# Binder mutations against a DUF2642 domain-containing protein

The target is a DUF2642 domain-containing protein from Bacillales, possibly represented here by just one domain. The site comprises its N-terminal strand, the helix that follows and nearby loops.

Target sequence: MSHIEWTLSDPFVYQGLLELEGEMIGIQTTRGTLRGKLESVQPDHIMVEMGGRLFSVRVAQIIWFYRDEDDKKHHE

Starting minibinder, 93 residues: SNALLRNFKSPRALEKFKRLLRELFRPKREELLKDFGNVSERVKERIDDAFVEFFLGQEGPNITIIMDLDKNGTLVLTNKETGVTRTYTVKDD

Folding the sequences together gives this model.
């Protein structure tokens, strides 16, 4: 007989991120804000492209994120 | 209900989430099996499939799955927060 427990906190974070893959997003991290294209979602980090650079952002450091549609419509 | 399965709009996003869940689960599956000797890849796959299927039916901001595996290949999965329980057979045919 083997007994274990497995916990995932905030499973909707992955659901939300995966639905936005390939789109422009904004991310509030614990250390600042990033806006760019969400290129991939991995178990421990996401890849975001901004200005030709690919940023690796740890999932644990994401406070909130959103689809960044309004930037194109309201960019001046 | 707001089960994780029903919240996905894209079939591709759901399939990626299933793969991500398997990656996250793998260390715990190895812990579950540490005292079971040599376990076939088919049995490991059945355990992973049961876990993913069960997990996708759950909801809430924290999901804790209790896993009990006996030597007969009976896997019992329980959501600790809700008490929802399902039993799976993972023994190699």
């Amino acid at each position: 007989m083997s007994h274990i427990e497995w916990t995932l906190s905030d499973p909707f974070v992955y659901q939300g991120l995966l639905e936005l893959e390939g789109e422009m997003i904004g991310i509030q991290t614990t250390r600042g804000t990033l806006r760019g294209k969400l290129e991939s979602v991995q178990p421990d980090h996401i890849m975001v492209e901004m200005g030709g650079r690919l940023f690796s952002v740890r999932v644990a450091q994401i406070i909130w994120f959103y689809r960044d549609e309004d930037d194109k419509k309201h960019h001046e | 209900s707001n089960a994780l399965l029903r919240n996905f709009k894209s079939p591709r996003a759901l399939e990626k989430f299933k793969r991500l869940l398997r990656e996250l689960f793998r260390p715990k599956r190895e812990e579950l099996l540490k005292d079971f000797g040599n376990v076939s890849e088919r049995v490991k796959e059945r355990i992973d499939d049961a876990f993913v299927e069960f997990f996708l039916g759950q909801e809430g901001p924290n999901i804790t799955i209790i896993m009990d595996l006996d030597k007969n290949g009976t896997l019992v999965l329980t959501n600790k927060e809700t008490g929802v329980t399902r039993t799976y057979t993972v023994k190699d045919d």

All structures and binding effects here are computed, not measured, and may be mistaken. Each mutant is compared with the parent sequence, the best design up to that point. Target residues are marked as such; all others belong to the binder.

## The edges of the site

Problem: If Lys16Phe and Leu69Asn were adopted, would they be worth keeping for binding purposes?

Solution: No, predicted binding declines, so the parent stays. Lys16, in the first helix, forms a salt bridge with target Glu21, which phenylalanine cannot reproduce. Leu69, in the first strand, makes a backbone hydrogen bond to target Ser2. The mutant cannot be placed reliably on the target, so the lost charge pair is only a possible cause.

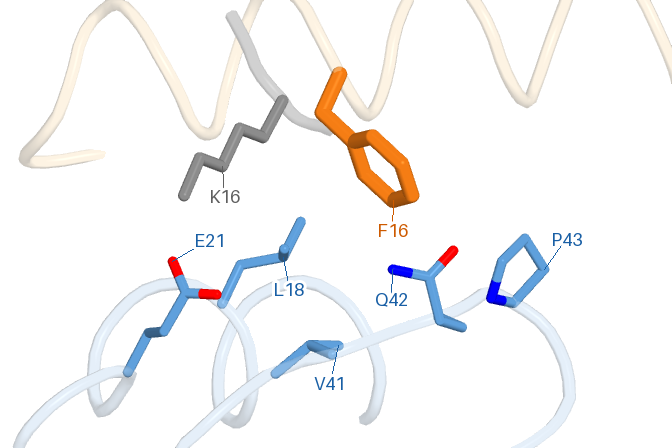
Lys16Phe near target Leu18, Glu21 and Pro43, with the old side chain gray, the new one orange and target residues blue. The close-ups each come from a single predicted structure, whose polar contacts are dashed; the text follows the consensus of the predictions, so the two can differ.

Problem: Is the interaction with the target likely to be reinforced by Phe36Tyr and Ile65Val?

Solution: No, it is predicted to stay much as it is, and neither mutation is kept. Tyr36 rests against target Ser2 just as the loop's phenylalanine does. Val65 preserves the strand's backbone hydrogen bond to target Trp6, which plausibly tolerates a slightly shorter branched side chain.

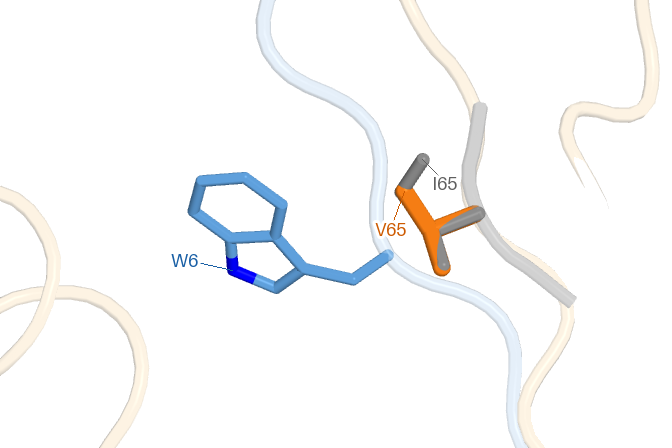
Ile65Val beside target Trp6.

Problem: Would Glu59Asp and Lys80Arg hurt how this binder sticks to the target?

Solution: No, they are predicted to help, and this mutant becomes the parent. Both conserve charge in loops. Glu59 has no consistent target contact, whereas the shorter Asp59 meets target Phe12. Arg80 retains lysine's salt bridge to target Glu5, with a group that offers more hydrogen-bond donors. The backbone of Leu24 also gains a hydrogen bond to target Trp6. Either mutation could be responsible.

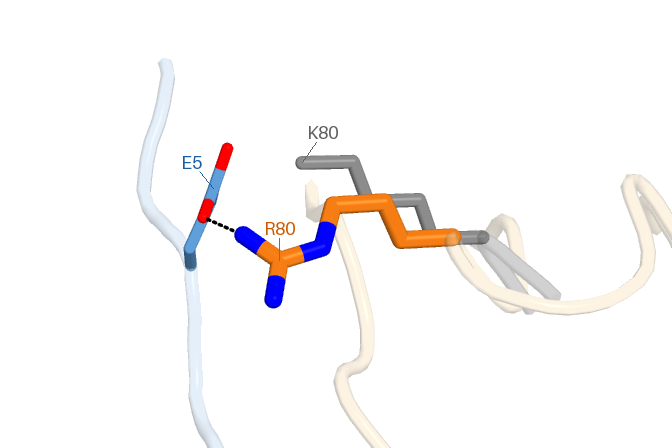
Lys80Arg beside target Glu5.

## The first helix and its neighboring loops

Problem: Does the Leu20Tyr, Phe36Gln mutant bind the target more tightly than the parent sequence does?

Solution: No, less tightly in the prediction, so it is dropped. Tyr20, in the first helix, keeps leucine's contacts with target Tyr14 and Pro43. Gln36 replaces aromatic contact with a hydrogen bond to target Ser2, and Met67 gains contact with target Trp6. However, Leu24 loses its hydrogen bond to that tryptophan and its contact with target Pro43, which may outweigh the gains.

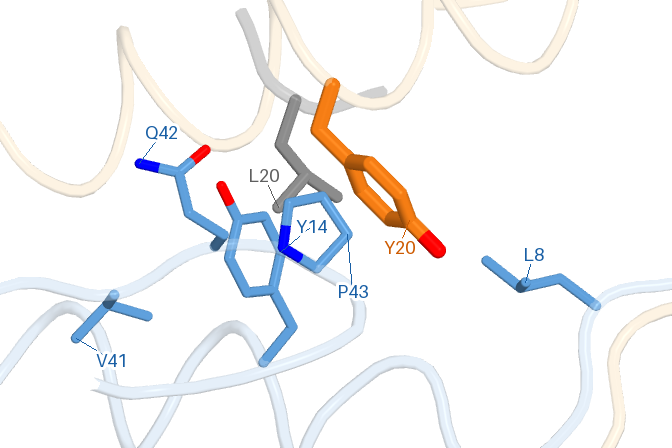
Leu20Tyr among target Leu8, Tyr14 and Pro43.

Problem: Could you tell me whether the Ser10Gln, Leu20Tyr, Leu32Lys mutant loses or gains affinity relative to the parent sequence?

Solution: It gains predicted affinity and becomes the parent. Ser10, in the N-terminal loop, bonds to target Glu19 only through its backbone. The longer Gln10 keeps that bond, lies against the glutamate and hydrogen-bonds to both its side chain and backbone. Tyr20 now reaches target Leu8 as well. Lys32, in the first helix, retains contact with target Ile4 and donates a hydrogen bond to the backbone of target Ser2.

These additions may offset losses elsewhere, including the Asp68 hydrogen bond to target His3. Since Tyr20 appears in mutants with opposite outcomes, its own contribution remains unsettled.

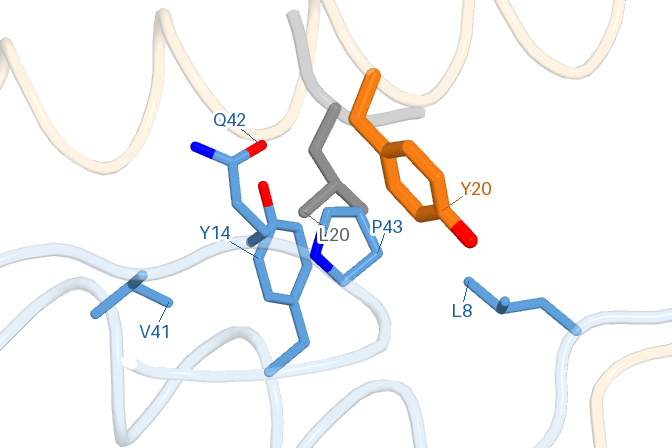
Leu20Tyr with target Leu8, Tyr14, Val41 and Pro43.

Problem: If Ala3Leu and Leu4Ser were adopted, would they be worth keeping?

Solution: No, predicted binding declines sharply, and the parent stays. In the N-terminal loop, Ala3 only grazes target Phe12, while Leu4 covers target Pro11, Phe12 and Gln15. Neither replacement keeps a stable contact, and Asn7 lets go of target Phe12 and Gln15. Small, polar serine probably cannot cover this largely nonpolar patch.

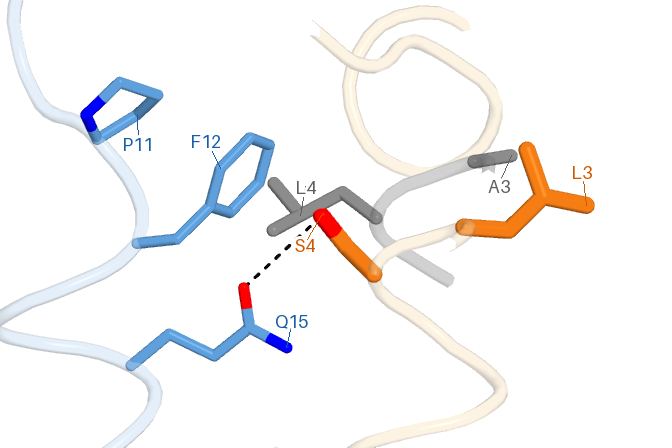
Leu4Ser and Ala3Leu near target Pro11, Phe12 and Gln15.

Problem: Is the interaction likely to be reinforced by Leu21Gln and Lys28Glu?

Solution: No, it is predicted to be undermined, so both are discarded. Leu21 lies against target Trp6, which the polar Gln21 merely brushes. Further along the helix, Glu28 touches target Trp6 instead of target Ile4, and Tyr20 loses target Leu8 and Tyr14. The helix seems less well seated, although either mutation could cause that.

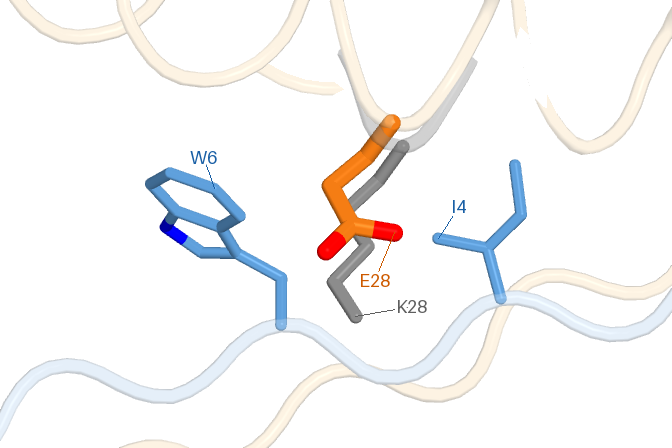
Lys28Glu near target Ile4 and Trp6, with the old binder superimposed on the new pose.

## The paired strand and the N-terminal loop

Problem: Would Ile63Val, Ile66Thr and Arg80Lys hurt how this binder sticks to the target?

Solution: Yes, they are predicted to hurt greatly, and none is kept. In the parent's first strand, Ile63 pairs its backbone with target Leu8 and touches target Pro11, while Ile66 lies across target His3 and Glu5. The mutant has no dependable binding arrangement. Lys80 reaches target Glu5 in the starting design, so reduced nonpolar bulk along the strand is a plausible but unproven cause.

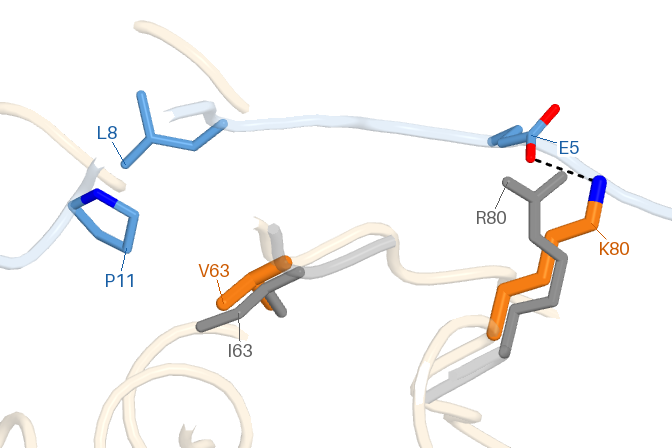
Ile63Val and Arg80Lys with target Glu5, Leu8 and Pro11.

Problem: Does the Asn7Ile, Leu24Glu, Phe25Met mutant bind more tightly than the parent sequence does?

Solution: No, far less tightly in the prediction, so the parent stays. Ile7 keeps the backbone bond to target Gln15 and contact with target Phe12, and adds target Pro11. Met25 meets target Trp6 more fully than phenylalanine does, but Glu24 loses leucine's contact with that ring, perhaps because a charge suits it poorly. The binder shifts, with Leu4 leaving target Phe12 and Gln15, and Lys9 bonding to target Gln15 instead of target Glu19.

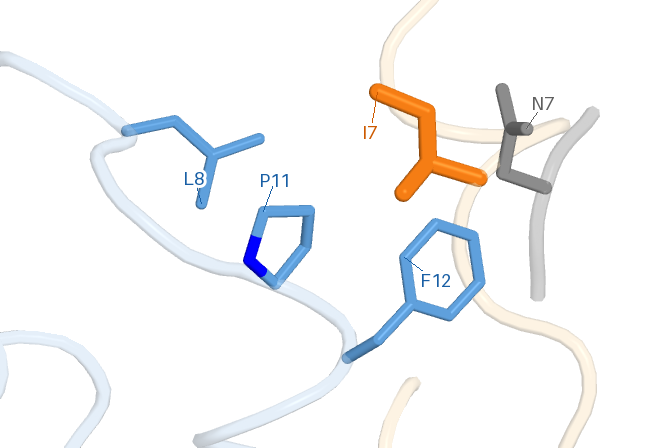
Asn7Ile near target Leu8, Pro11 and Phe12, with the old binder superimposed on the new pose.

Problem: Does the Leu4Phe, Asn7Leu mutant lose or gain affinity relative to the parent sequence?

Solution: It loses a great deal of predicted affinity and is dropped. Phe4 touches target Phe12 but gives up leucine's contacts with target Pro11 and Gln15. Leu7 keeps the backbone bond to target Gln15 without asparagine's close fit against it, and Gln10 no longer lies against target Glu19. Shape apparently matters in this loop, beyond hydrophobicity alone.

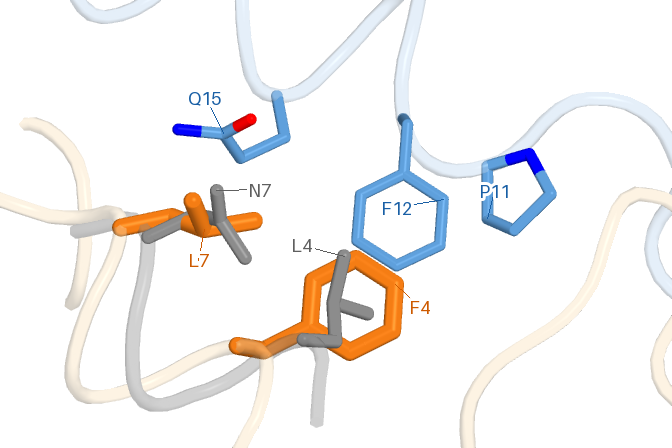
Asn7Leu and Leu4Phe beside target Pro11, Phe12 and Gln15.

Problem: If Ile63Leu and Ile65Val were adopted, would they be worth keeping?

Solution: No, predicted binding falls steeply, and the parent stays. These positions pair through their backbones with target Leu8 and Trp6, respectively, but the mutant yields no trustworthy complex. Val65 appears harmless in an earlier mutant, so suspicion falls on Leu63. Leucine lacks isoleucine's strand-favoring beta branch and may fit target Pro11 differently.

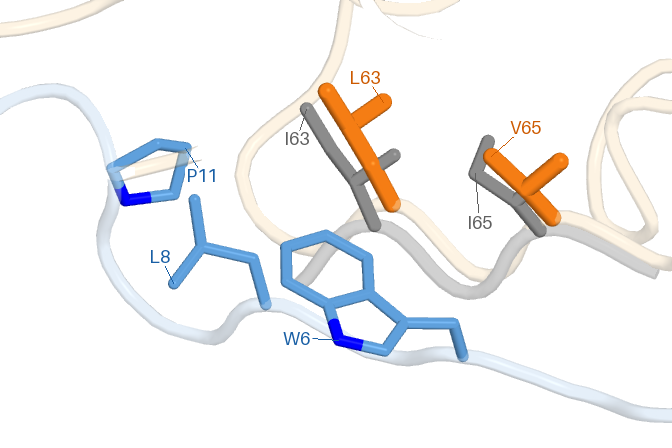
Ile63Leu and Ile65Val along target Trp6, Leu8 and Pro11.

## The helical face

Problem: Is the interaction likely to be reinforced by Leu24Ala and Lys28Gln?

Solution: Yes, it is predicted to be strongly reinforced, and this mutant becomes the parent. Ala24 still touches target Trp6 despite being smaller than leucine. One helical turn away, neutral Gln28 keeps lysine's contact with target Ile4 and adds target Trp6, which Tyr20 now reaches too. Less bulk at position 24 may let the helix settle around the tryptophan, though the two mutations are not tested separately.

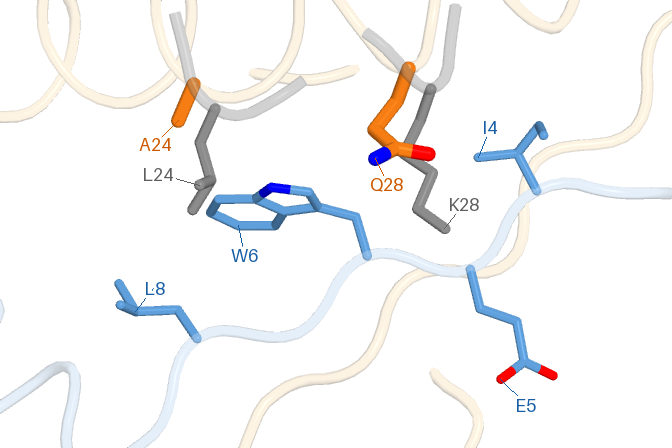
Lys28Gln and Leu24Ala near target Ile4, Trp6 and Leu8.

Problem: Would Ala13Gly, Phe17Leu and Ile63Phe hurt how this binder sticks to the target?

Solution: Yes, they are predicted to hurt badly, so all are discarded. In the parent's first helix, Ala13 meets target Leu18 and Glu19, while Phe17 spans target Leu8, Tyr14, Gln15 and Leu18. Glycine may loosen the helix, leucine may underfill the aromatic ring's space, and Phe63 may crowd target Pro11. With the mutant's placement uncertain, these remain guesses.

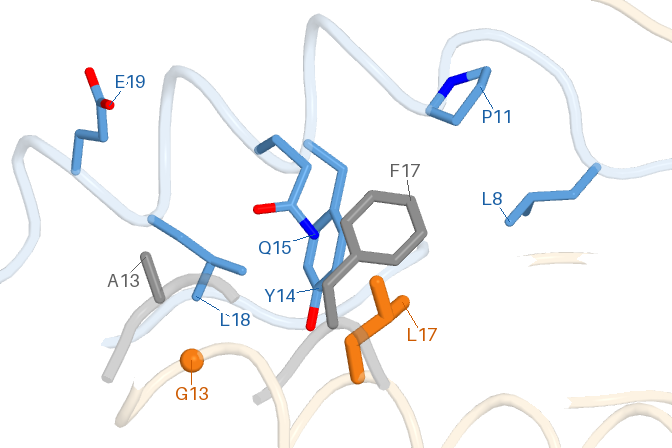
Phe17Leu and Ala13Gly facing target Leu8, Tyr14, Gln15, Leu18 and Glu19.

Problem: Does the Ala13Arg, Asp59His mutant bind more tightly than the parent sequence does?

Solution: No, far less tightly in the prediction, and it is dropped. No convincing complex emerges. Asp59 only skims target Phe12 in this parent, whereas Ala13 sits close against target Leu18 and Glu19. Arginine might complement the nearby acids but may be too large for that space.

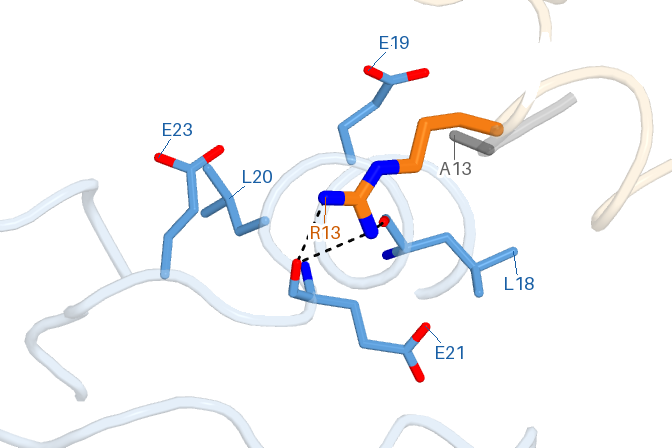
Ala13Arg near target Leu18, Glu19, Glu21 and Glu23.

## The strand and its surroundings

Problem: Does the Ala3Trp, Pro61Asn, Thr64Phe mutant lose or gain affinity relative to the parent sequence?

Solution: It loses much predicted affinity, so the parent stays. Ala3 makes only glancing contact with target Phe12. Pro61, just before the strand, pairs its backbone with target Asp10, and Thr64 hydrogen-bonds to target Thr7. The mutations add bulk, release proline's constraint and remove a hydroxyl. The resulting model is too uncertain to show which matters.

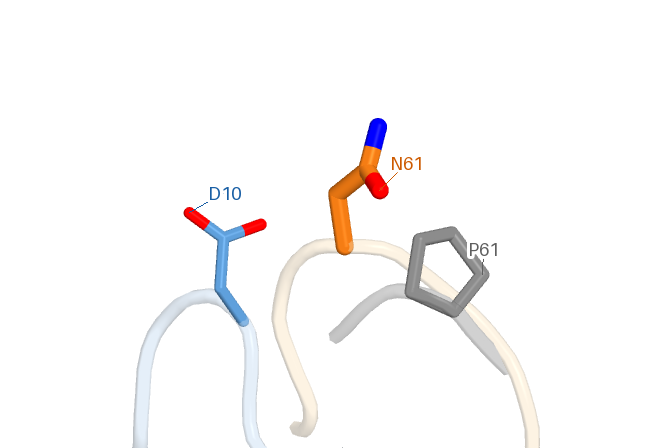
Pro61Asn beside target Asp10.

Problem: If Phe8Leu and Met67Ser were adopted, would they be worth keeping?

Solution: No, predicted binding drops markedly, and neither is kept. Phe8 rests on target Gln15 from the N-terminal loop, and Met67 pairs its backbone with target Ile4. Both replacements are smaller and could remove packing that supports these segments, but the mutant has no reliable structure on the target to confirm this.

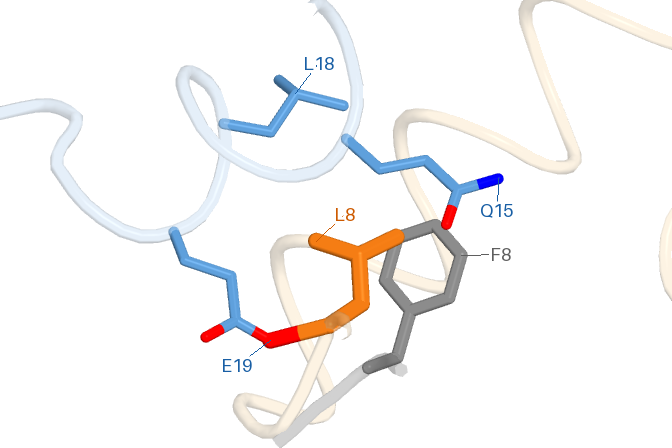
Phe8Leu near target Gln15, Leu18 and Glu19.

Problem: Is the interaction likely to be reinforced by Thr64Asn and Leu69Val?

Solution: No, it is predicted to remain about the same, so the parent stays. Asn64 keeps a hydrogen bond to target Thr7 and reaches target Glu5, while Ile66 loses contact with that glutamate. Val69 gives up only a faint touch on target Met1. Position 64 seems to accept another small polar side chain, without net benefit here.

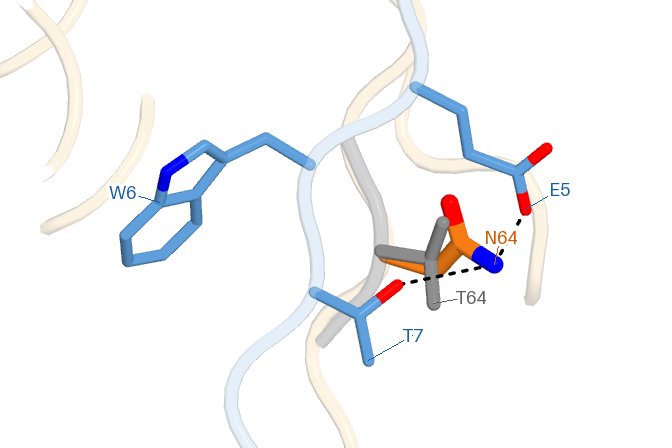
Thr64Asn alongside target Glu5, Trp6 and Thr7.

Problem: Would Arg12Asp, Phe55Ser and Ile63Val hurt how this binder sticks to the target?

Solution: Yes, they are predicted to hurt severely, and all are discarded. The mutant's placement is unresolved. Arg12, in the first helix, lies at the fringe of target Glu21, which aspartate could repel. Phe55, in the second helix, covers target Trp6 and Leu8, as serine is unlikely to do. Val63 again shortens the side chain facing target Pro11. Any of these could contribute.

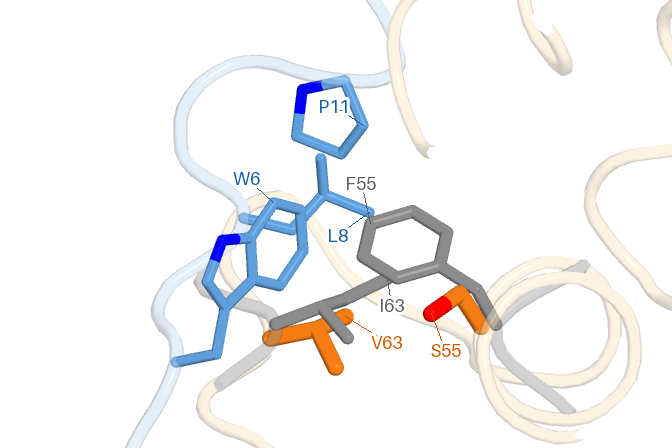
Ile63Val and Phe55Ser near target Trp6, Leu8 and Pro11.

Problem: Does the Leu21Val, Pro61Lys mutant bind more tightly than the parent sequence does?

Solution: No, far less tightly in the prediction, so it is dropped. Val21 still touches target Trp6, and Lys61 keeps the backbone bond to target Asp10 while adding a salt bridge. Elsewhere, Leu4 loses target Gln15 and Gln10 loses a hydrogen bond to target Glu19. The contacts hardly explain so large a decline; losing proline's rigidity or putting valine in a helix may contribute.

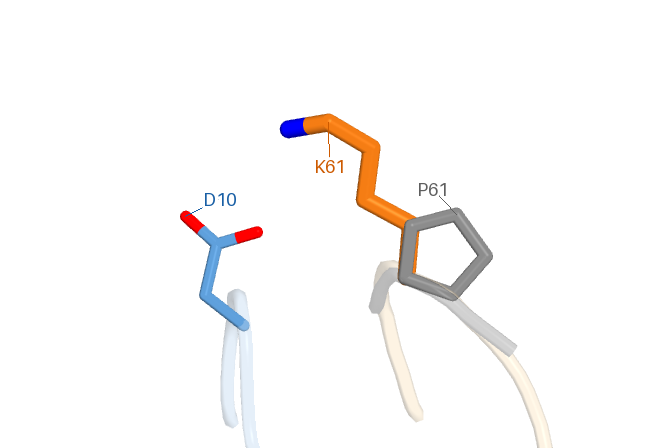
Pro61Lys beside target Asp10.

## The whole interface

The best design carries Ser10Gln, Leu20Tyr, Leu24Ala, Lys28Gln, Leu32Lys, Glu59Asp and Lys80Arg. Its interface is modelled with confidence, and it is predicted to bind far better than the start.

Final sequence: SNALLRNFKQPRALEKFKRYLREAFRPQREEKLKDFGNVSERVKERIDDAFVEFFLGQDGPNITIIMDLDKNGTLVLTNRETGVTRTYTVKDD

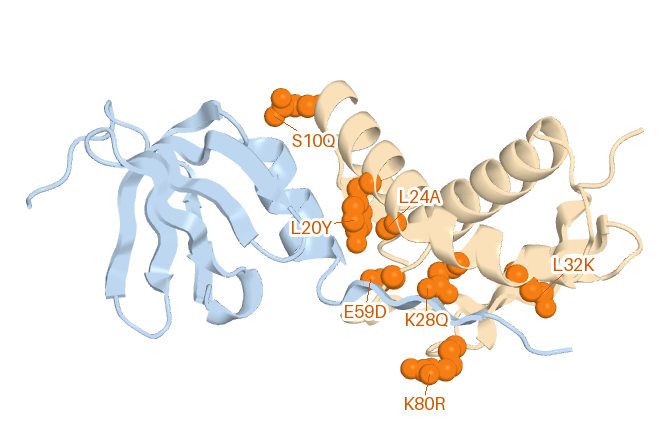
The final complex, with the target pale blue, the binder pale orange and side chains that differ from the start as orange spheres.

The predictions favor a binder whose backbone pairs with target Ile4, Trp6, Leu8 and Asp10, through Met67, Ile65, Ile63 and Pro61. Isoleucine looks preferable at 63, although its replacements always come with other mutations. A small polar residue at 64 suits target Thr7, and a positive one at 80 suits target Glu5.

Around target Trp6, the favored arrangement combines small Ala24 and neutral Gln28 with Tyr20, Leu21, Phe51 and Phe55. The target helix is best met by compact Ala13 and aromatic Phe17, with Leu4, Asn7 and Phe8 around the patch of target Pro11, Phe12 and Gln15. At the edges, Gln10 supplies hydrogen bonds to target Glu19, Lys16 complements target Glu21, and Lys32 reaches the backbone of target Ser2.

As far as combined mutations allow a judgment, the predictions discourage acidic residues at 24 and 28, resizing positions 4 and 13, shrinking the contacting phenylalanines, and replacing Pro61 or Ile63. They favor a new hydrogen bond or salt bridge only when the surrounding fit survives.